The target was adenosylmethionine decarboxylase: MARIQAIIGLIKDCSLEKLENIALMEGMLEKAAKLMDLTLLKTVSHKFSPQGLTAVALLAESHIAIHTYPEENSIFVEVMSCGRGDAKKVLEFMENMLGGKAEIVLDKIIGGE

The starting binder was an antibody Fv: VH: QVQLVQSGAEVKKPGASVKVSCKASGYTFTDYAIHWVRQAPGQGLEWMGYIFAKYRRTKYNEKFRGKATMTSDTSASTAYMELSSLRSDDTAVYYCARNEKDKVSFAYWGQGTTVTVSS VL: DIVMTQSPSTLSASVGDRVTITCKASQDIDDMLAWYQQKPGKAPKLLISDTSNLESGVPSRFSGSGSGTEFTLTISSLQPDDFATYFCQQYFSNQRTFGQGTKLEIK

In silico complex, binder last:
């Protein structure tokens, strides 16, 4: 049976200049995929007016989504993974890169029996 | 074209303060942070912090917290950096800088403002 | 803070030489490193972003490589205009730091 880890994190106190940078956010998703040893297939993103962006990385059998809230110095991160990667390491990487502090809001294992 | 033009050189005595300006043109001032970088004579570069006018937010290098105060005047498209309680080791060239549109590296720099602190 | 250590501190070379400048980070900074050139009395000039991305208008004789903790700037055939001081900078952490600089002098 397939084993899926679902993690939702909130990273607070992030670098505002980084949250505003769409290319950096897309690059962060690419690096996160590599950290989980998963293949990045496609990234889709949209930057909102006056602020904030949403980006989704489609991975082989999984995904990573982010929603930035620059006005609150924060980012929501959603990781769903069927692979070998440790999704918690993704949050640690993003926390360090963005200078924030990550809080895991949801961590569930689905299936695996 | 993006330009950052800084105020002129300053000579100050120890204990005084100085306010350096950085006037931006060629883009929407509120869309980018303005960073400050210092270079003491014959030394390397030190990042001091930034101000992001859109969000009225600042971030300081901890080394300069309490020494530097960064502000902005959006109507004048101008960032300011004030140094307080000046000491001789505050003698340096101070640059403002802005990142490239799609990167966080500093593509645009002011010409620098020399601050000399001497008795 | 992430310490960036450049080597050598000073490099003497001739026009036409291939030169390499190294930057070592005290921790993994992924590829989040830039290279700047600075001439006396002038502001720094951005050469390379994200380890290897050449800035527009920078001659192709400049190149960058590396990852993690070790990075290099290479000038494949040194020109008279290239004699300057070179700095690396990391922006992986929110406390950006520069290397101490490498002065490239004419031999």
């Amino acid at each position: 049976m397939a084993r899926i880890q679902a993690i939702i994190g909130l990273i607070k106190d992030c670098s505002l200049e980084k949250l505003e940078n769409i290319a950096l956010m897309e690059g962060m998703l690419e690096k996160a995929a590599k950290l989980m040893d998963l293949t990045l297939l496609k990234t889709v993103s949209h930057k909102f007016s006056p602020q904030g962006l949403t980006a989704v990385a489609l991975l082989a059998e999984s995904h990573i989504a982010i929603h930035t809230y620059p006005e609150e110095n924060s980012i929501f991160v959603e990781v769903m993974s069927c692979g070998r990667g440790d999704a918690k390491k993704v949050l640690e990487f993003m926390e360090n890169m963005l200078g924030g502090k990550a809080e895991i809001v949801l961590d569930k294992i689905i299936g695996g029996e | 074209q993006v330009q950052l033009v800084q105020s002129g050189a300053e000579v100050k005595k120890p204990g005084a303060s100085v306010k350096v300006s950085c006037k931006a043109s060629g883009y929407t001032f509120t869309d980018y942070a303005i960073h400050w970088v210092r270079q003491a004579p014959g030394q390397g570069l030190e990042w001091m912090g930034y101000i992001f006018a859109k969000y009225r937010r600042t971030k300081y290098n901890e080394k300069f917290r309490g020494k530097a105060t960064m502000t902005s005047d959006t109507s004048a498209s101008t960032a300011y950096m004030e140094l307080s309680s000046l000491r001789s080791d505050d003698t340096a060239v101070y640059y403002c800088a802005r990142n490239e549109k799609d990167k966080v590296s500093f593509a645009y720099w002011g010409q620098g403002t020399t601050v000399t602190v001497s008795s | 803070d992430i310490v960036m250590t450049q080597s050598p501190s000073t490099l003497s070379a001739s026009v036409g030489d291939r030169v390499t400048i190294t930057c070592k980070a005290s921790q993994d900074i992924d590829d989040m490193l830039a290279w700047y050139q600075q001439k006396p009395g002038k502001a720094p000039k951005l050469l390379i972003s994200d380890t290897s991305n050449l800035e527009s208008g920078v001659p192709s004789r400049f190149s960058g490589s590396g990852s993690g903790t070790e990075f290099t700037l290479t000038i494949s055939s040194l020109q008279p205009d290239d004699f300057a001081t070179y700095f690396c900078q990391q922006y992986f952490s929110n406390q950006r730091t520069f290397g101490q600089g490498t002065k490239l002098e004419i031999k």

The site centred on a helical stretch of the target bearing Leu16, Glu17, Lys18 and Glu20. The heavy chain covered Leu16, Glu20 and neighbouring loops, the light chain reached Lys18, Lys31 and Met97, and both met at Glu17. Numbering is sequential along each chain, not by an antibody scheme. All structures and binding effects here were computed, not measured.

The first candidate changed heavy valine 104 to methionine, in CDR-H3, and was predicted to improve binding greatly. Valine had only grazed the target, whereas methionine lay against target Glu17 and Lys18. Its longer, flexible side chain probably reached their aliphatic stems, outweighing the loss of backbone hydrogen bonds from heavy Lys103 and light Tyr91. This became the parent sequence.

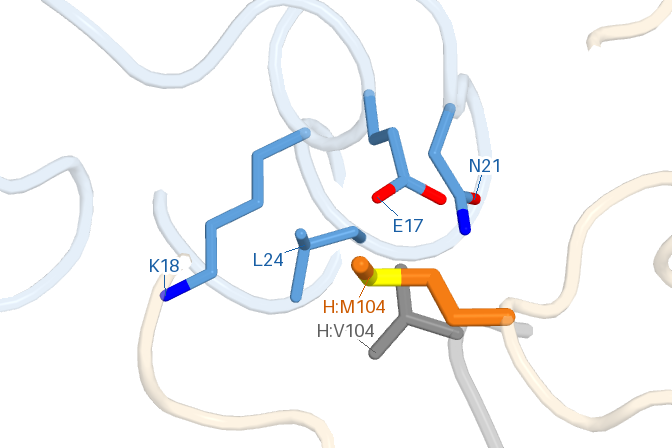
Heavy valine 104 (gray) to methionine (orange), with target Glu17, Lys18, Asn21 and Leu24 in blue. Here and below, any dashes link polar atoms that lie close in one sampled model; the text counts only contacts that most of the models share.

Changing heavy tyrosine 50 to leucine, in CDR-H2, made the modelled binding worse. The ring had rested against target Glu17, which leucine scarcely reached. Other heavy residues closed in on that glutamate, apparently without compensating.

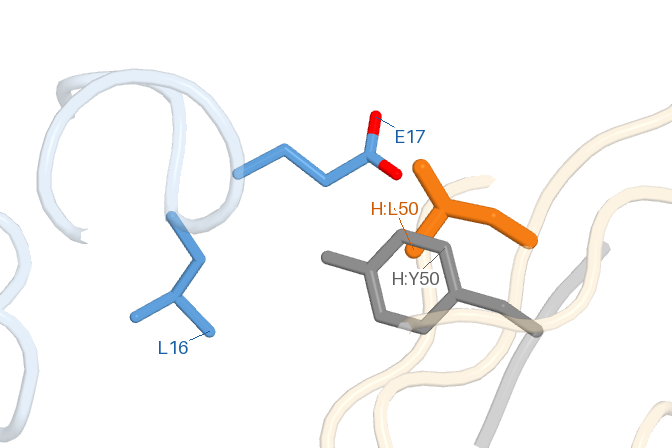
Heavy tyrosine 50 to leucine, beside target Leu16 and Glu17.

The candidate combining heavy tyrosine 50 to lysine with heavy tyrosine 55 to arginine showed far poorer predicted binding. In the parent sequence, heavy Tyr55, also in CDR-H2, nestled among target Leu16, Glu20, Gln51, Pro70 and Glu71 and hydrogen-bonded to Glu20. Positive charges might seem suited to these glutamates, but both rings were gone, and no reliable pose emerged to show what happened.

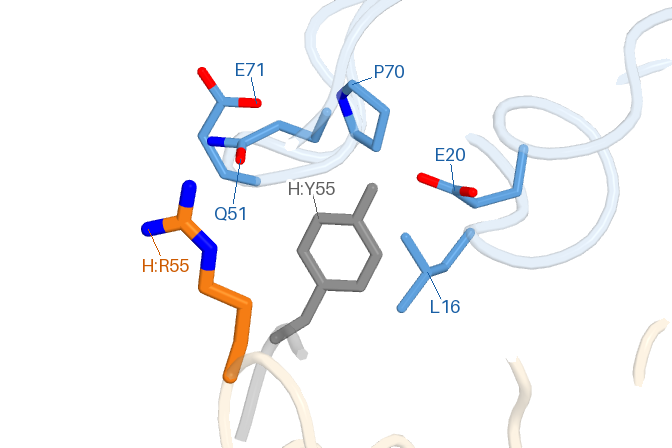
Heavy tyrosine 55 to arginine, laid onto the parent pose, with target Leu16, Glu20, Gln51, Pro70 and Glu71.

Light asparagine 94 to leucine, in CDR-L3, was predicted to impair binding severely. A hydrogen bond to target Ser15 gave way to simple packing. Leucine is similar in size, so the polar amide was probably what mattered.

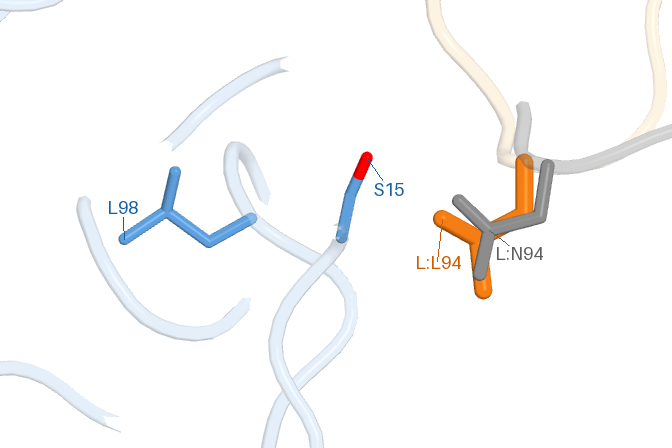
Light asparagine 94 to leucine, near target Ser15 and Leu98.

Together, heavy tyrosine 55 to histidine and light aspartate 30 to leucine made the computed binding far worse. The pair shrank a well-packed ring and removed the CDR-L1 charge that had paired with target Lys31. No dependable pose emerged, and their effects could not be separated here.

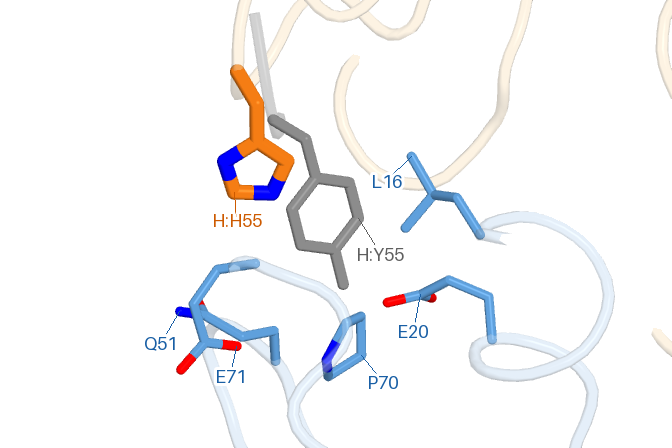
Heavy tyrosine 55 to histidine, laid onto the parent pose, with target Leu16, Glu20, Gln51, Pro70 and Glu71.

The candidate changing heavy aspartate 102 to serine showed essentially unchanged predicted binding. Both side chains merely brushed target Asn21 and Ala23, suggesting that this CDR-H3 charge contributed little. The substitution was not kept.

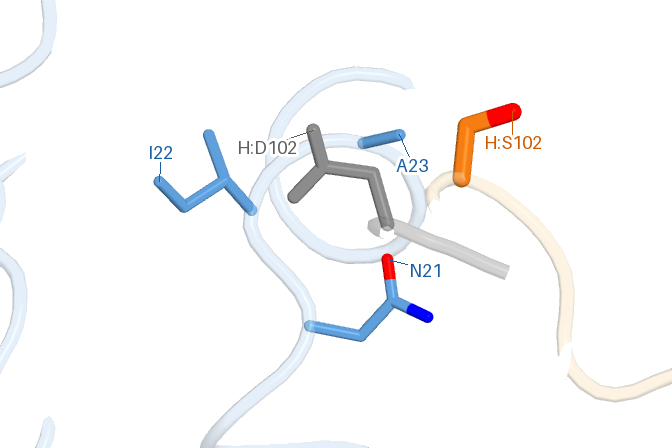
Heavy aspartate 102 to serine, near target Asn21, Ile22 and Ala23.

Heavy tyrosine 55 to tryptophan was predicted to weaken binding sharply. The indole touched the same target residues as tyrosine but lost the hydrogen bond to Glu20, and light Met32 lost its packing against target Lys18 and Leu24. Aromatic bulk alone seemed unable to replace a well-placed hydroxyl.

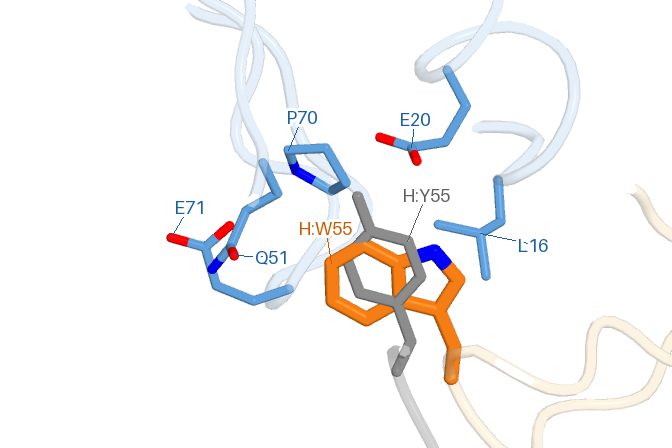
Heavy tyrosine 55 to tryptophan, among target Leu16, Glu20, Gln51, Pro70 and Glu71.

Pairing heavy lysine 103 to glutamine with light phenylalanine 92 to serine made the modelled binding much worse. The CDR-H3 lysine had only skimmed target Asn21, while the CDR-L3 phenylalanine had leaned on target Met97 and hydrogen-bonded through its backbone to target Lys18. Losing the ring seemed the likelier cause, but neither substitution was tried alone and the complex could not be placed reliably.

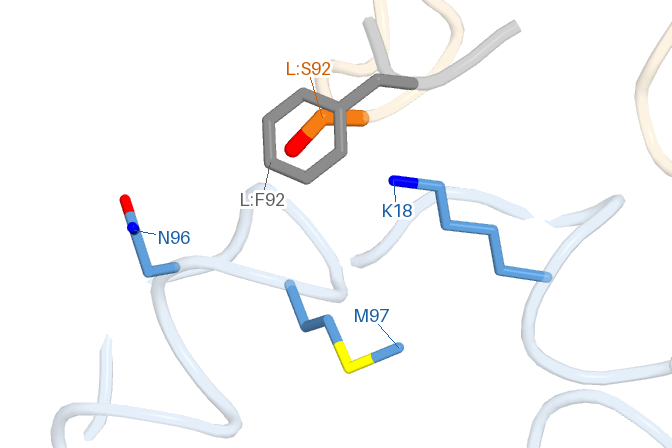
Light phenylalanine 92 to serine, with target Lys18, Asn96 and Met97.

The candidate carrying heavy arginine 57 to isoleucine and light methionine 32 to glutamate showed poorer predicted binding. The CDR-H2 arginine had covered target Leu16 and hydrogen-bonded to target Asn73 and the Glu71 backbone, bonds an isoleucine side chain cannot make. The CDR-L1 methionine had lain against target Lys18 and Leu24. The antibody now docked differently, with isoleucine on target Gly27 and glutamate just reaching target Lys47, and neither substitution could be judged separately.

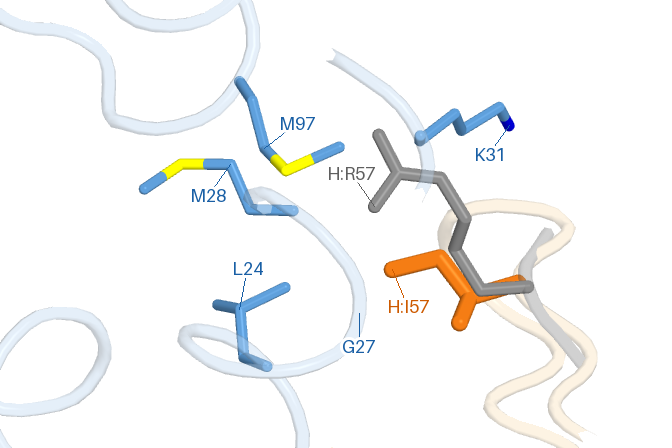
Heavy arginine 57 to isoleucine, with the parent binder laid onto the new pose near target Leu24, Gly27, Met28, Lys31 and Met97.

Heavy tyrosine 55 to leucine, combined with light phenylalanine 92 to valine, was predicted to impair binding greatly. Smaller aliphatic side chains replaced the rings that had met target Glu20 and Met97, plausibly costing both packing and the tyrosine's hydrogen bond. The pose was too uncertain to confirm this or to divide the effect between them.

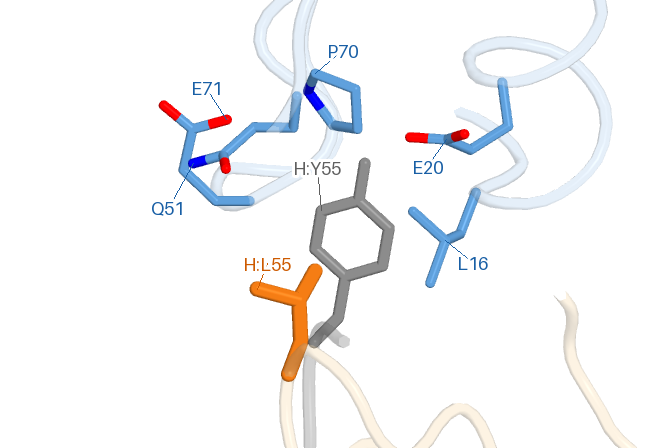
Heavy tyrosine 55 to leucine, laid onto the parent pose, with target Leu16, Glu20, Gln51, Pro70 and Glu71.

On its own, heavy tyrosine 55 to histidine made the computed binding far worse. No trustworthy pose resulted, though the shorter side chain plausibly could not reproduce tyrosine's packing or its bond to target Glu20. This substitution could therefore have accounted for the earlier result, when it was paired with light Leu30.

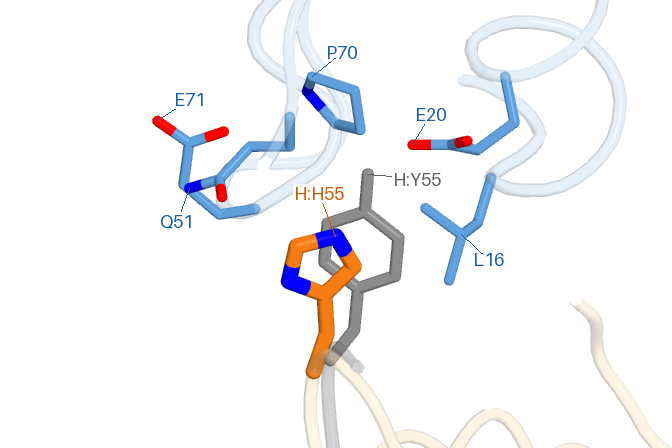
Heavy tyrosine 55 to histidine alone, laid onto the parent pose, with target Leu16, Glu20, Gln51, Pro70 and Glu71.

The candidate changing light methionine 32 to asparagine showed poorer predicted binding. Methionine had spanned target Lys18 and Leu24, whereas asparagine kept no consistent contact with the target, probably because it was too short. Gains elsewhere, including a hydrogen bond from heavy Asn99 to target Glu17, apparently did not make up the difference.

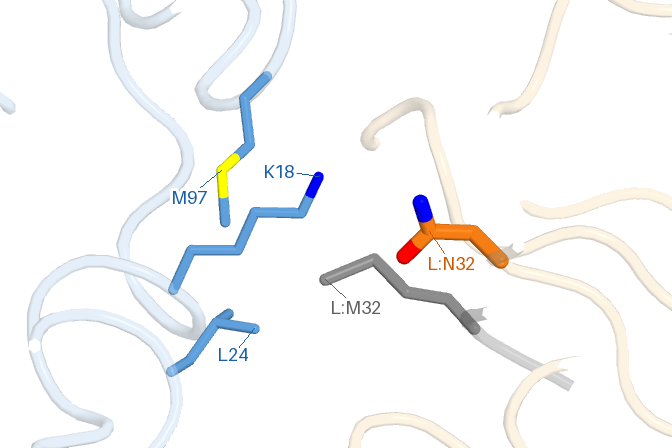
Light methionine 32 to asparagine, near target Lys18, Leu24 and Met97.

Light asparagine 94 to serine was predicted to weaken binding severely. The hydrogen bond to target Ser15 disappeared, and the antibody took up another pose with the serine against target Asn96. Serine can hydrogen-bond too, so polarity seemed insufficient without the reach and geometry of the amide.

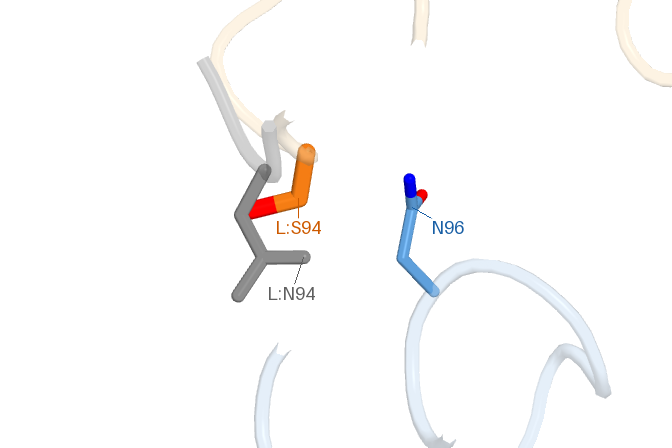
Light asparagine 94 to serine, with the parent binder laid onto the new pose beside target Asn96.

Combining light methionine 32 to glutamate with light serine 93 to glycine made the modelled binding better. Where methionine had only rested against target Lys18 and Leu24, glutamate formed a salt bridge with Lys18 and lay against target Met97. The CDR-L3 serine had made no lasting contact, but the glycine backbone hydrogen-bonded to target Lys18 and the Met97 backbone, while light Phe92 gave up its own bond to Lys18. Heavy Ala33, His35 and Phe52 also settled against target Glu17. Glycine's flexibility may have let the loop fit more closely while the acid balanced the lysine's charge, though neither substitution was tested alone. Both entered the parent sequence.

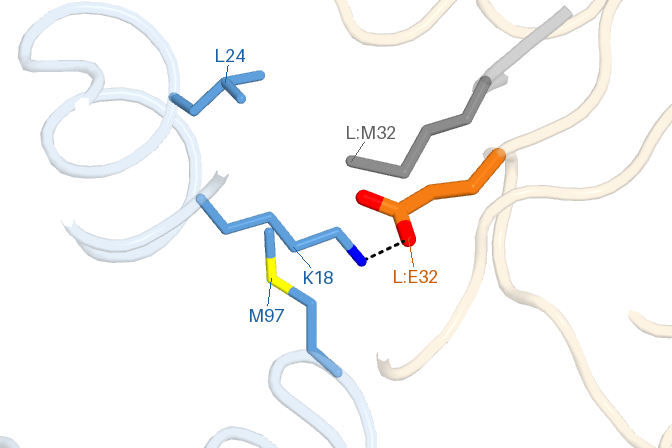
Light methionine 32 to glutamate, with target Lys18, Leu24 and Met97.

The candidate changing light asparagine 94 to alanine showed far poorer predicted binding. In the new parent sequence, the asparagine hydrogen-bonded to the backbone of target Asp13 and rested on target Ser15. Alanine only grazed target Ser15, Leu98 and Gly99. As with leucine and serine, losing the amide was the likely cause.

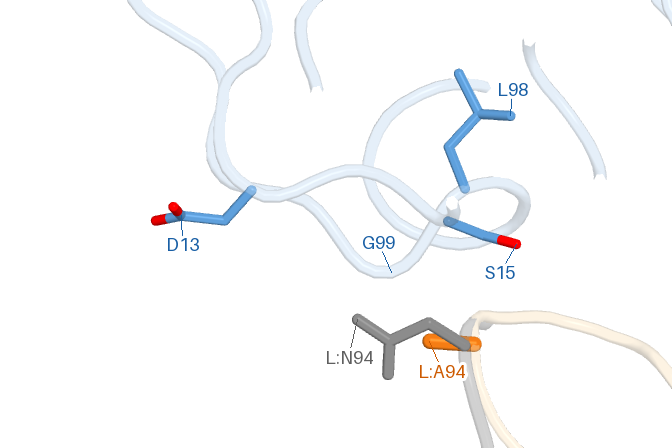
Light asparagine 94 to alanine, near target Asp13, Ser15, Leu98 and Gly99.

The best design overall carried heavy valine 104 to methionine, light methionine 32 to glutamate and light serine 93 to glycine. It was predicted to bind far better than the starting antibody, and its interface was modelled with confidence.

Its sequence was: VH: QVQLVQSGAEVKKPGASVKVSCKASGYTFTDYAIHWVRQAPGQGLEWMGYIFAKYRRTKYNEKFRGKATMTSDTSASTAYMELSSLRSDDTAVYYCARNEKDKMSFAYWGQGTTVTVSS VL: DIVMTQSPSTLSASVGDRVTITCKASQDIDDELAWYQQKPGKAPKLLISDTSNLESGVPSRFSGSGSGTEFTLTISSLQPDDFATYFCQQYFGNQRTFGQGTKLEIK

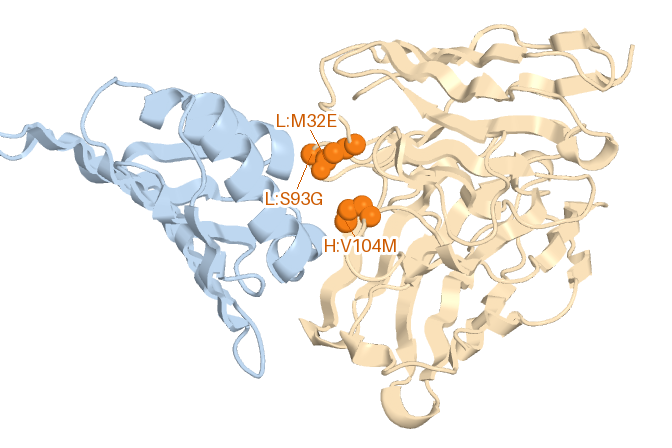
The whole final complex, with the target in pale blue, the binder in pale orange and the side chains that differ from the start as orange spheres.

Taken together, the predictions favoured a binder that enclosed target Glu17, Lys18 and Glu20 with both packing and polar partners. That meant a long, flexible hydrophobic side chain at heavy 104, the tyrosine ring at heavy 50, and glutamate at light 32 together with glycine at light 93. The most demanding positions tested were heavy 55, which seemed to need tyrosine's ring and hydroxyl alike, and light 94, which seemed to need asparagine's amide.

Around these, the final model paired light Arg96 with target Glu17, heavy Lys54 with target Glu20, and light Asp30 and Asp31 with target Lys31. It also kept the hydrogen bonds of heavy Arg57 and the ring of light Phe92 against target Met97, although none of these positions was changed alone. The predictions argued against shorter side chains such as leucine at heavy 50 or asparagine at light 32, and above all against trading a precisely placed hydrogen bond for bulk or hydrophobicity.